# Designing a minibinder against a Tudor domain-containing protein

Our target is a Tudor domain-containing protein: MQAMIPLNELKPGDWVMAKYEEETKQGSIVQVDHEAKQACVAFEENDTEYWYEPQDLSPIPLDEAQLLKLQFTLQNGNTPNGKLYVKGPFSIIWYAPGHHPQLILHYRDESRQLGEAIMVHQLQNHYHGMTNYSLA

Our starting binder is: SDEEAEAEFEERFERRGGKIDVDGIRAQVKQYRELKEKYRGKPGAKEIFARRKHRTLLQLRFLKRHADDEDKAEIAEIIEDLEADD

Predicted structure:
Amino acid sequence: MQAMIPLNELKPGDWVMAKYEEETKQGSIVQVDHEAKQACVAFEENDTEYWYEPQDLSPIPLDEAQLLKLQFTLQNGNTPNGKLYVKGPFSIIWYAPGHHPQLILHYRDESRQLGEAIMVHQLQNHYHGMTNYSLA
Amino acid sequence: SDEEAEAEFEERFERRGGKIDVDGIRAQVKQYRELKEKYRGKPGAKEIFARRKHRTLLQLRFLKRHADDEDKAEIAEIIEDLEADD
């Protein structure tokens, strides 16, 4: 899974992993410079910005811990077919591995069924596309 | 624009409690130099790294204004060194 993130998938605010002071840490995209083919990342530990080539960025796999970190709330956790996570009018049905679909995203009259698990930045992008607001 | 960058610096600075990490600043400038050297001679590199130098100087001047006297002096030396970098 240490594959590169395509630069065109990254938007300001997206969460990524990048190497900082010999450790791989979570940071947030500040901006993308398509001419330089690099992305700028800021980390919560300080005020500085660092530029990375796409091969030096790693995605964060989406899991239930990340949903809670993104401030989703688990509801109806006893449903037999999956778990319902909500944030306002946006919801996610999270299914067990091997289920088809793995995820259903829902906002008002729009839904998206995803056959496989996605990364945190991809959820952030789906959320923005469906709601016009930023997730996190 | 410079105004938009300044607003971003201020928002991020306040969110992090107004902390200044001079070692982080040195690492940021070191990375700028390493990337500039890696891309030397490539089309557009001069313009790209001129933009980054400009943004980095704006950020350092912002941080200097908010720093205590000891950090102010260190940041000023970093600014002077970066301004001399071609």
């Amino acid at each position: 899974m240490q594959a590169m993130i395509p630069l065109n998938e990254l938007k300001p605010g997206d969460w990524v992993m990048a190497k900082y002071e010999e450790e791989t840490k979570q940071g947030s995209i500040v901006q993308v410079d398509h001419e330089a083919k690099q992305a700028c990342v800021a980390f919560e530990e300080n005020d500085t910005e660092y530029w990375y080539e796409p091969q030096d960025l790693s995605p964060i796999p989406l899991d239930e811990a990340q949903l809670l970190k993104l401030q989703f709330t688990l509801q109806n956790g006893n449903t037999p077919n999956g778990k319902l996570y909500v944030k306002g009018p946006f919801s996610i049905i999270w299914y067990a591995p091997g289920h088809h679909p793995q995820l259903i995203l829902h906002y008002r009259d729009e839904s998206r069924q995803l056959g496989e698990a996605i990364m945190v930045h991809q959820l952030q992008n789906h959320y923005h596309g469906m709601t016009n607001y930023s997730l996190a | 624009s410079d105004e938009e960058a300044e607003a971003e610096f201020e928002e991020r600075f306040e969110r992090r409690g107004g902390k200044i990490d001079v070692d982080g600043i040195r690492a940021q400038v070191k990375q700028y130099r390493e990337l500039k050297e890696k891309y030397r001679g490539k089309p557009g590199a001069k313009e790209i790294f001129a933009r980054r130098k400009h943004r980095t100087l704006l950020q350092l001047r912002f941080l200097k204004r908010h720093a205590d006297d000891e950090d102010k002096a260190e940041i000023a030396e970093i600014i002077e060194d970066l301004e001399a970098d071609d």

Every structure and binding effect here is a computed prediction, and none is a measurement.

## Along the target's acidic strand

We begin with Arg12His/Gln28Leu in the binder. Arg12, on helix 1, forms a salt bridge with target Glu49, while Gln28, on helix 2, hydrogen-bonds to that residue's backbone. Predicted affinity falls far below our reference, the starting binder. No reliable pose emerges, perhaps because histidine is mostly uncharged and leucine's side chain cannot hydrogen-bond.

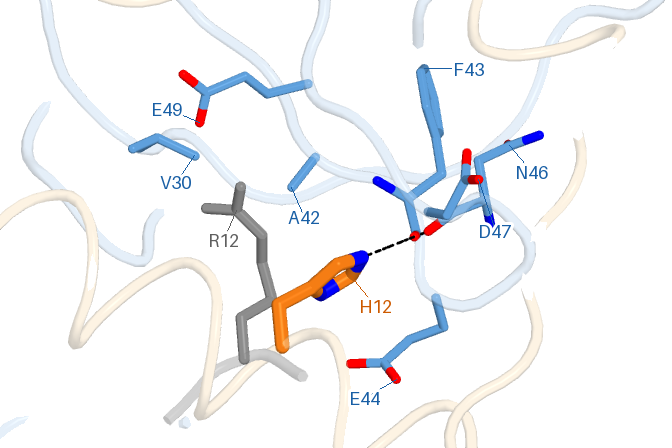
Arg12His near target Asp47 and Glu49, with the old side chain gray, the new one orange and target residues blue. Only one of the repeated predictions is pictured each time, with dashes for its possible hydrogen bonds; some don't hold up in repeat predictions, and the text doesn't count them.

Next comes Lys38Phe/Arg52Lys. Lys38 pairs with target Glu53, and Arg52, on helix 3, engages target Asp33, Gln38 and Trp51. After these swaps, the binder is expected to lose affinity. Phe38 finds no lasting partner, and Lys52 keeps Gln38 and Trp51 but misses Asp33. The lost salt bridges are a plausible cause.

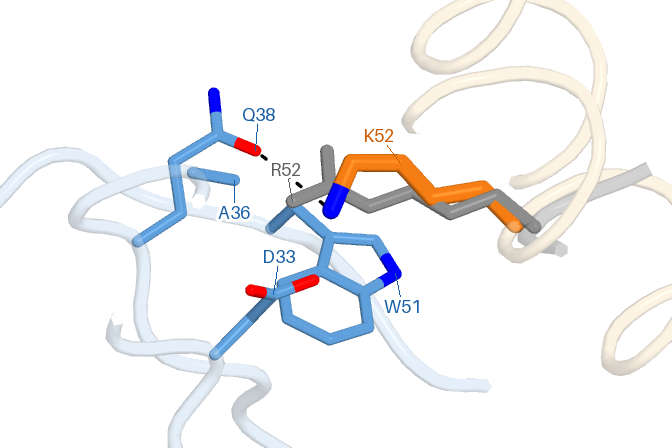
Arg52Lys with target Asp33, Gln38 and Trp51.

Now take Lys30Arg/Leu63Lys. Lys30 has no stable partner, and Leu63 only grazes target Asp47. With these swaps, the predicted hold tightens. Arg30 forms a salt bridge with target Glu21, and Lys63 hovers near target Asn46, Asp47 and Thr48. Both probably suit this acidic surface, and we carry them forward as the reference.

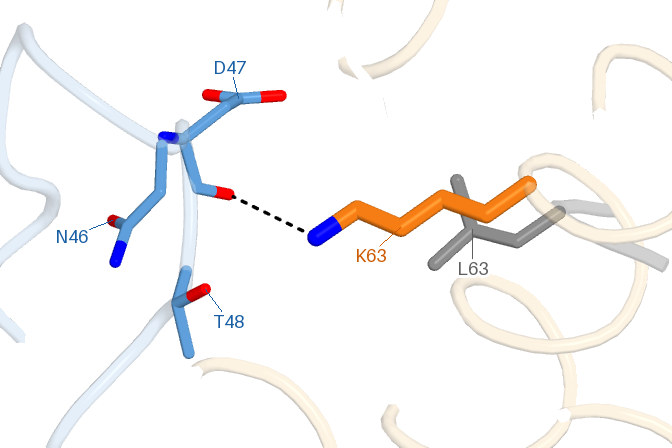
Leu63Lys beside target Asn46, Asp47 and Thr48.

Glu8Ala/Arg16Phe changes helix 1, where Glu8 brushes target Val30 and Arg16 pairs with target Asp47. The modeled complex is about as stable as the reference, which we keep. Ala8 has no steady partner, but Phe16 still lies against target Glu44 and Asp47, so packing may compensate for the missing charge.

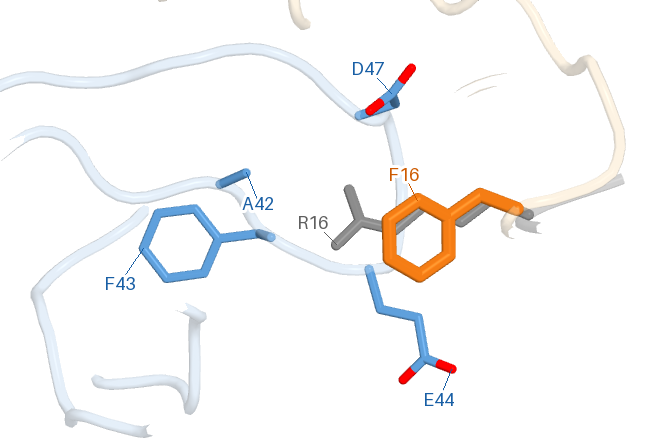
Arg16Phe near target Glu44 and Asp47.

Consider Arg12Trp/Lys63Tyr. Arg12 bridges to target Asp47 and Glu49, and Lys63 sits loosely by Asp47. Against the reference, the prediction is far worse. The binder has no dependable placement, and bulky neutral rings seem poor substitutes for positive charges here.

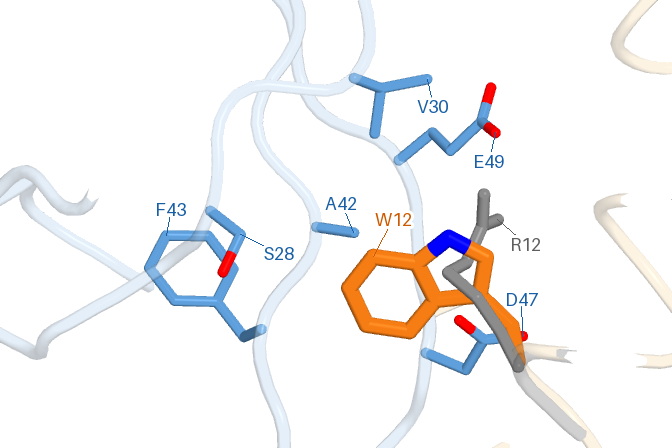
Arg12Trp, laid onto the earlier design's pose, near target Asp47 and Glu49.

## Helices 2 and 3 across the target's sheet

In Ala27Met/Tyr39Arg, we replace an alanine resting on target Tyr50 and a tyrosine hydrogen-bonded to target Gln38 and Glu53. Predicted affinity improves on the reference. Met27 reaches target Glu21 as well as Tyr50, and Arg39 lies against target Ala36, bonding to its backbone. The longer reach may outweigh the loss of binder Lys38's salt bridge. This becomes our reference.

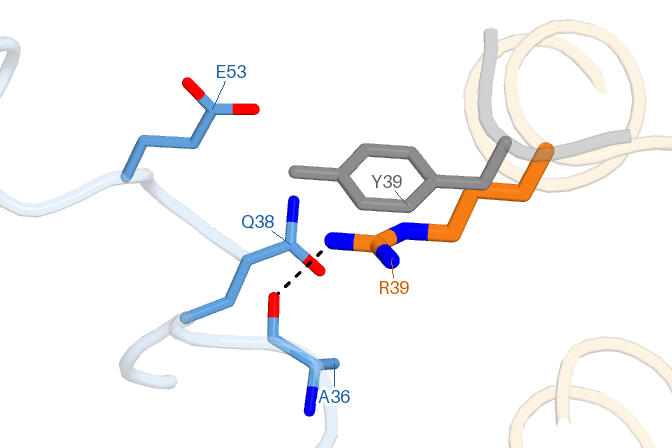
Tyr39Arg among target Ala36, Gln38 and Glu53.

Next is Gln28Asn/Ile48Pro. Gln28 bonds to the backbone of target Glu49, and Ile48 leans on target Glu35 and Ala36. We expect a large loss in affinity. The pose becomes uncertain, possibly because proline, lacking a backbone amide hydrogen, disrupts helix 3, though the shorter Asn28 may contribute.

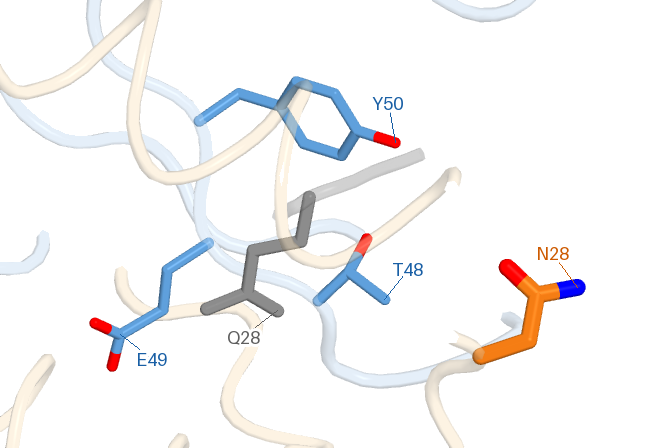
Gln28Asn, laid onto the earlier design's pose, by target Thr48, Glu49 and Tyr50.

Now we try Asp21His/Arg52Ser. Asp21, in a binder loop, hydrogen-bonds to target Asn46, while Arg52 engages target Asp33, Gln38 and Trp51. The computed hold loosens greatly. His21 merely touches Asn46, and Ser52 retains only Trp51. The missing polar bonds probably matter at one or both sites.

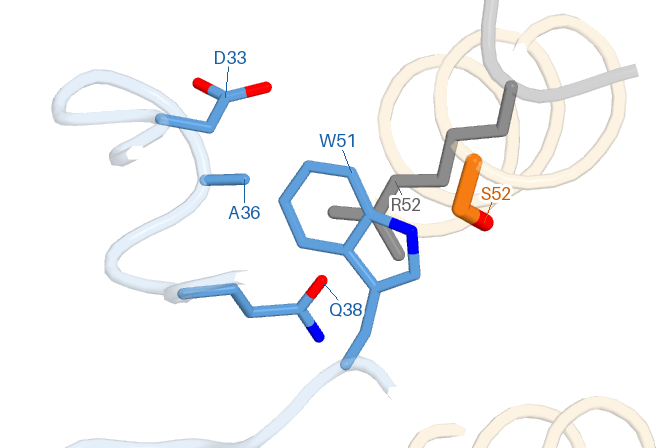
Arg52Ser with target Asp33, Gln38 and Trp51.

Arg55Tyr/Lys63Leu concerns helix 3, where Arg55 pairs with target Glu49 and Lys63 bonds to the backbone of target Asp47. The modeled complex is strongly destabilized. Tyr55 hydrogen-bonds to target Gln31 and Glu49, and Leu63 rests on Asp47. Apparently, such neutral contacts cannot replace positive charge over these acids.

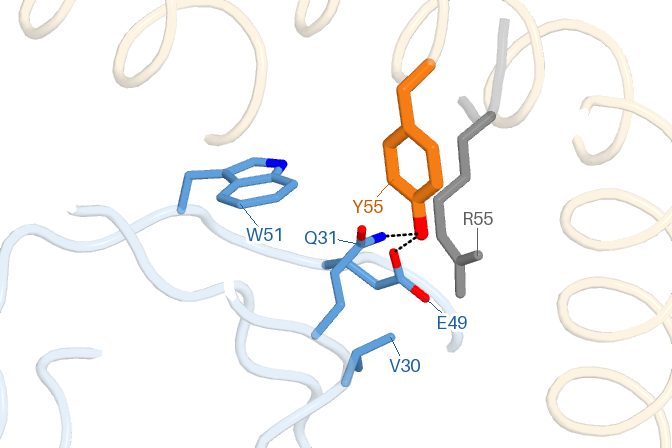
Arg55Tyr near target Gln31, Glu49 and Trp51.

With Phe13Met/Leu35Phe we turn to lighter contacts: Phe13 skims target Asp47, and Leu35 skims target Gln38 and Trp51. The design is predicted to bind less well than the reference. Met13 stays peripheral and Phe35 settles against Gln38. The cost may lie elsewhere, since binder Arg12 loses its salt bridge to Asp47.

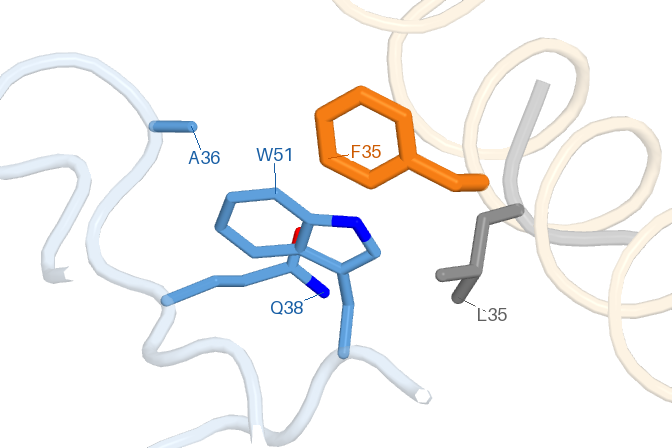
Leu35Phe beside target Ala36, Gln38 and Trp51.

Then comes Gln28Lys/Arg51Asn. Gln28 lies along target Thr48 and Glu49, and Arg51 pairs with target Asp33 and Glu35. Predicted affinity declines sharply. Lys28 preserves the backbone bond to Glu49, but Asn51 has no regular partner, which makes its lost salt bridges the likelier explanation.

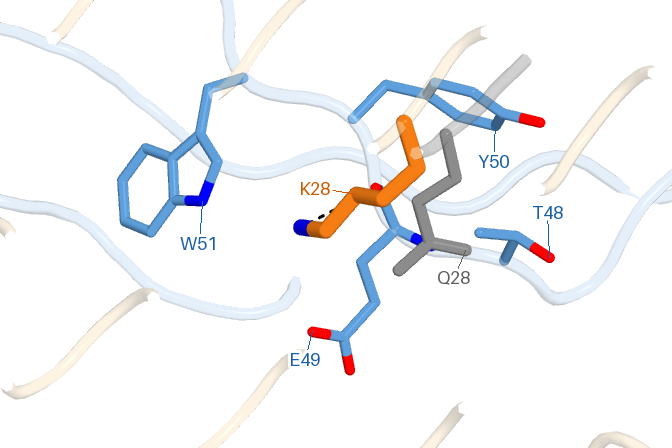
Gln28Lys along target Thr48, Glu49 and Tyr50.

## The loop around target Asn46

Take Arg12Val/Arg16Met. Both arginines pair with target Asp47, and Arg12 also reaches target Glu49. After these swaps, the binder is expected to lose much of its affinity. It finds no convincing pose. Since an earlier design tolerated losing Arg16, suspicion falls mainly on Arg12.

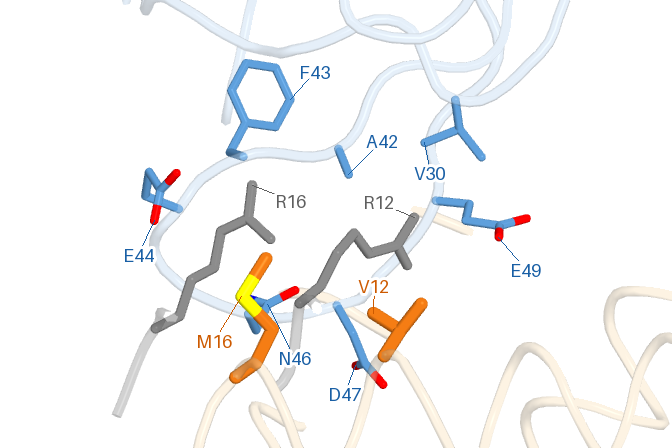
Arg12Val/Arg16Met near target Glu44, Asp47 and Glu49.

Next, Asp21Ser/Leu35Gln. Asp21 hydrogen-bonds to target Asn46, and Leu35 sits just within reach of target Gln38 and Trp51. The predicted grip tightens. Ser21 keeps the Asn46 bond, Gln35 adds one to Gln38, and binder Lys63 now pairs with target Asp47. Shedding a negative charge near an acidic surface while adding a polar bond may explain the gain. We adopt this as the reference.

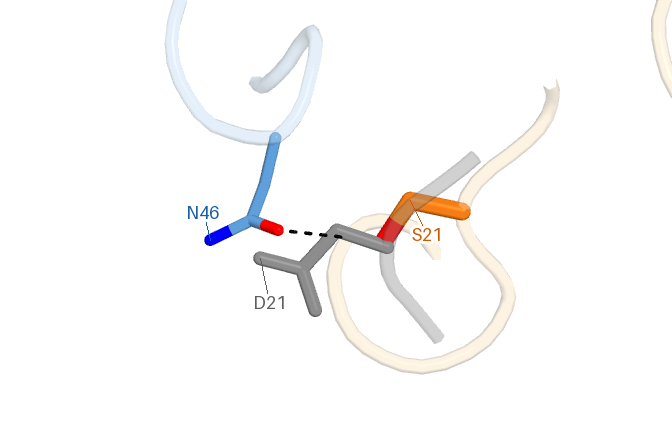
Asp21Ser next to target Asn46.

## Polar contacts around target Gln38 and Asp47

Now consider Gln35Asn/Arg39Pro. Gln35 bonds to target Gln38, and Arg39 to the backbone of target Ala36. The modeled complex is far less stable. Asn35 shifts to target Tyr50 and Trp51, while Pro39 makes no lasting contact and may distort helix 2.

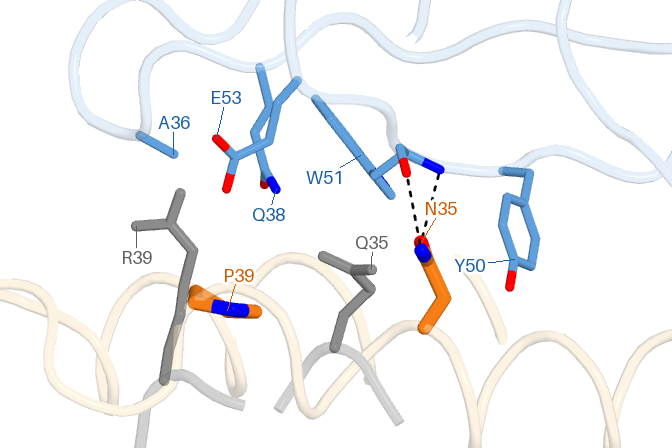
Gln35Asn/Arg39Pro near target Ala36, Gln38, Tyr50 and Trp51.

In Ser21Asn/Gln28Asn, the outgoing side chains bond to target Asn46 and the backbone of target Glu49, respectively. The prediction comes out worse than the reference. Asn28 keeps its bond, but Asn21 only touches Asn46, and binder Arg30 loses target Glu21. Small shifts in fit may be responsible.

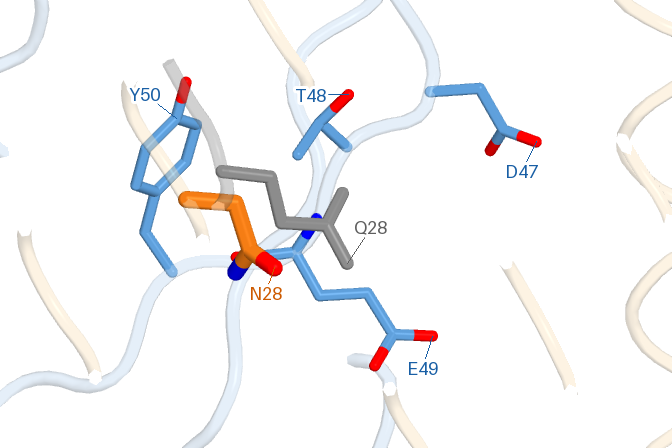
Gln28Asn beside target Thr48, Glu49 and Tyr50.

Next we have Gln35Asn/Gly44Asp. Gln35 bonds to target Gln38, while Gly44, in a binder loop, passes close to target Glu35. Computed affinity drops steeply. Asn35 keeps the bond, but Asp44 brings a negative charge beside that glutamate. Repulsion is plausible, although Asn35 has now appeared in two much weaker predictions and may share the blame.

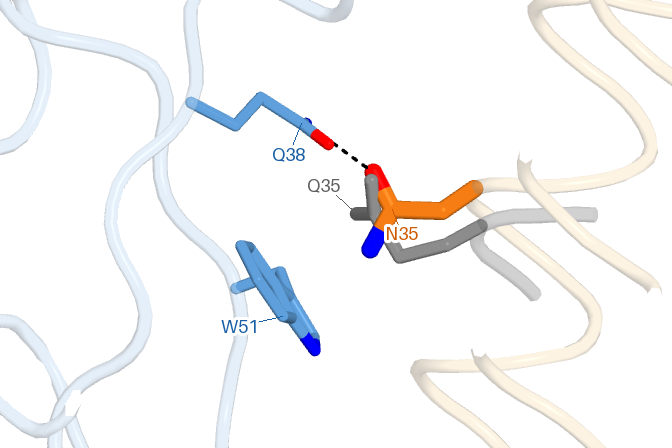
Gln35Asn with target Gln38 and Trp51.

Now take Arg15Ala/Lys63Ala. Arg15 brushes target Glu44, and Lys63 holds target Asp47 through a salt bridge and a backbone bond. We expect a loss in affinity. Neither alanine keeps a steady contact, which again suggests that positive charge helps here.

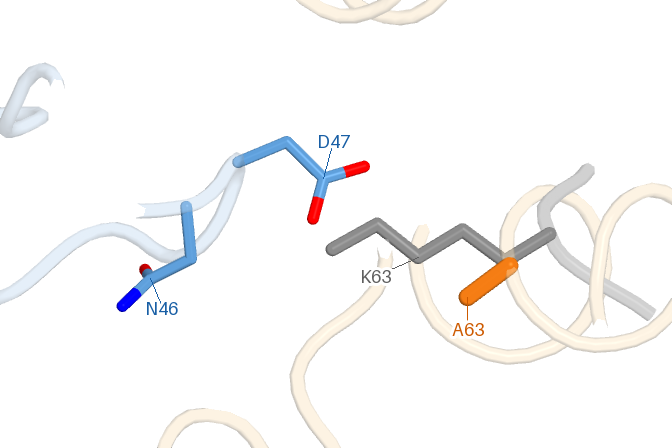
Lys63Ala near target Asn46 and Asp47.

## What this target wants

The best design combines Lys30Arg/Leu63Lys, Ala27Met/Tyr39Arg and Asp21Ser/Leu35Gln. It has a confidently modeled interface and is predicted to bind far better than the start: SDEEAEAEFEERFERRGGKISVDGIRMQVRQYREQKEKRRGKPGAKEIFARRKHRTLLQLRFKKRHADDEDKAEIAEIIEDLEADD

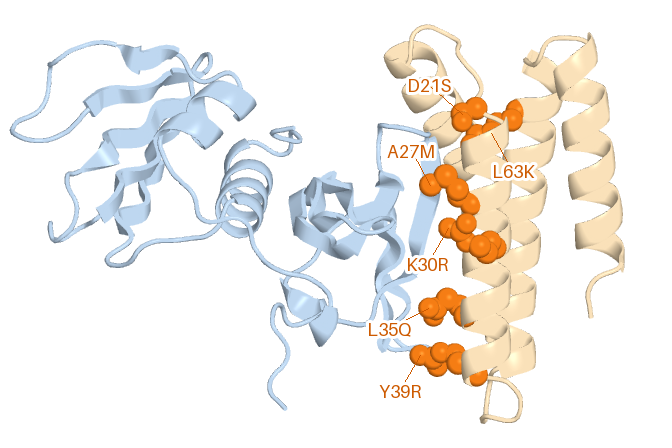
The whole final complex, with the target pale blue, the binder pale orange and side chains that differ from the start as orange spheres.

The swaps came in pairs, so each position's role is an inference. Above all, the predictions favor long, positive side chains facing the target's acids: binder Arg12, Arg55 and Lys63 at Asp47 and Glu49, Arg51 at Asp33 and Glu35, and Arg30 at Glu21. Binder position 16 seems more forgiving, at least of phenylalanine.

They also favor well-placed hydrogen bonds, from binder Ser21 to target Asn46, Gln35 and Arg52 to target Gln38, and Gln28, Gln31 and Arg39 to the target's backbone. Binder Met27 supplies packing against target Tyr20 and Glu21, and Ile48 against target Glu35 and Ala36.

The predictions advise against neutralizing the main salt bridges, shortening the glutamines at binder positions 28 and 35, putting proline into the contacting helices, or placing a new acid beside one of the target's own.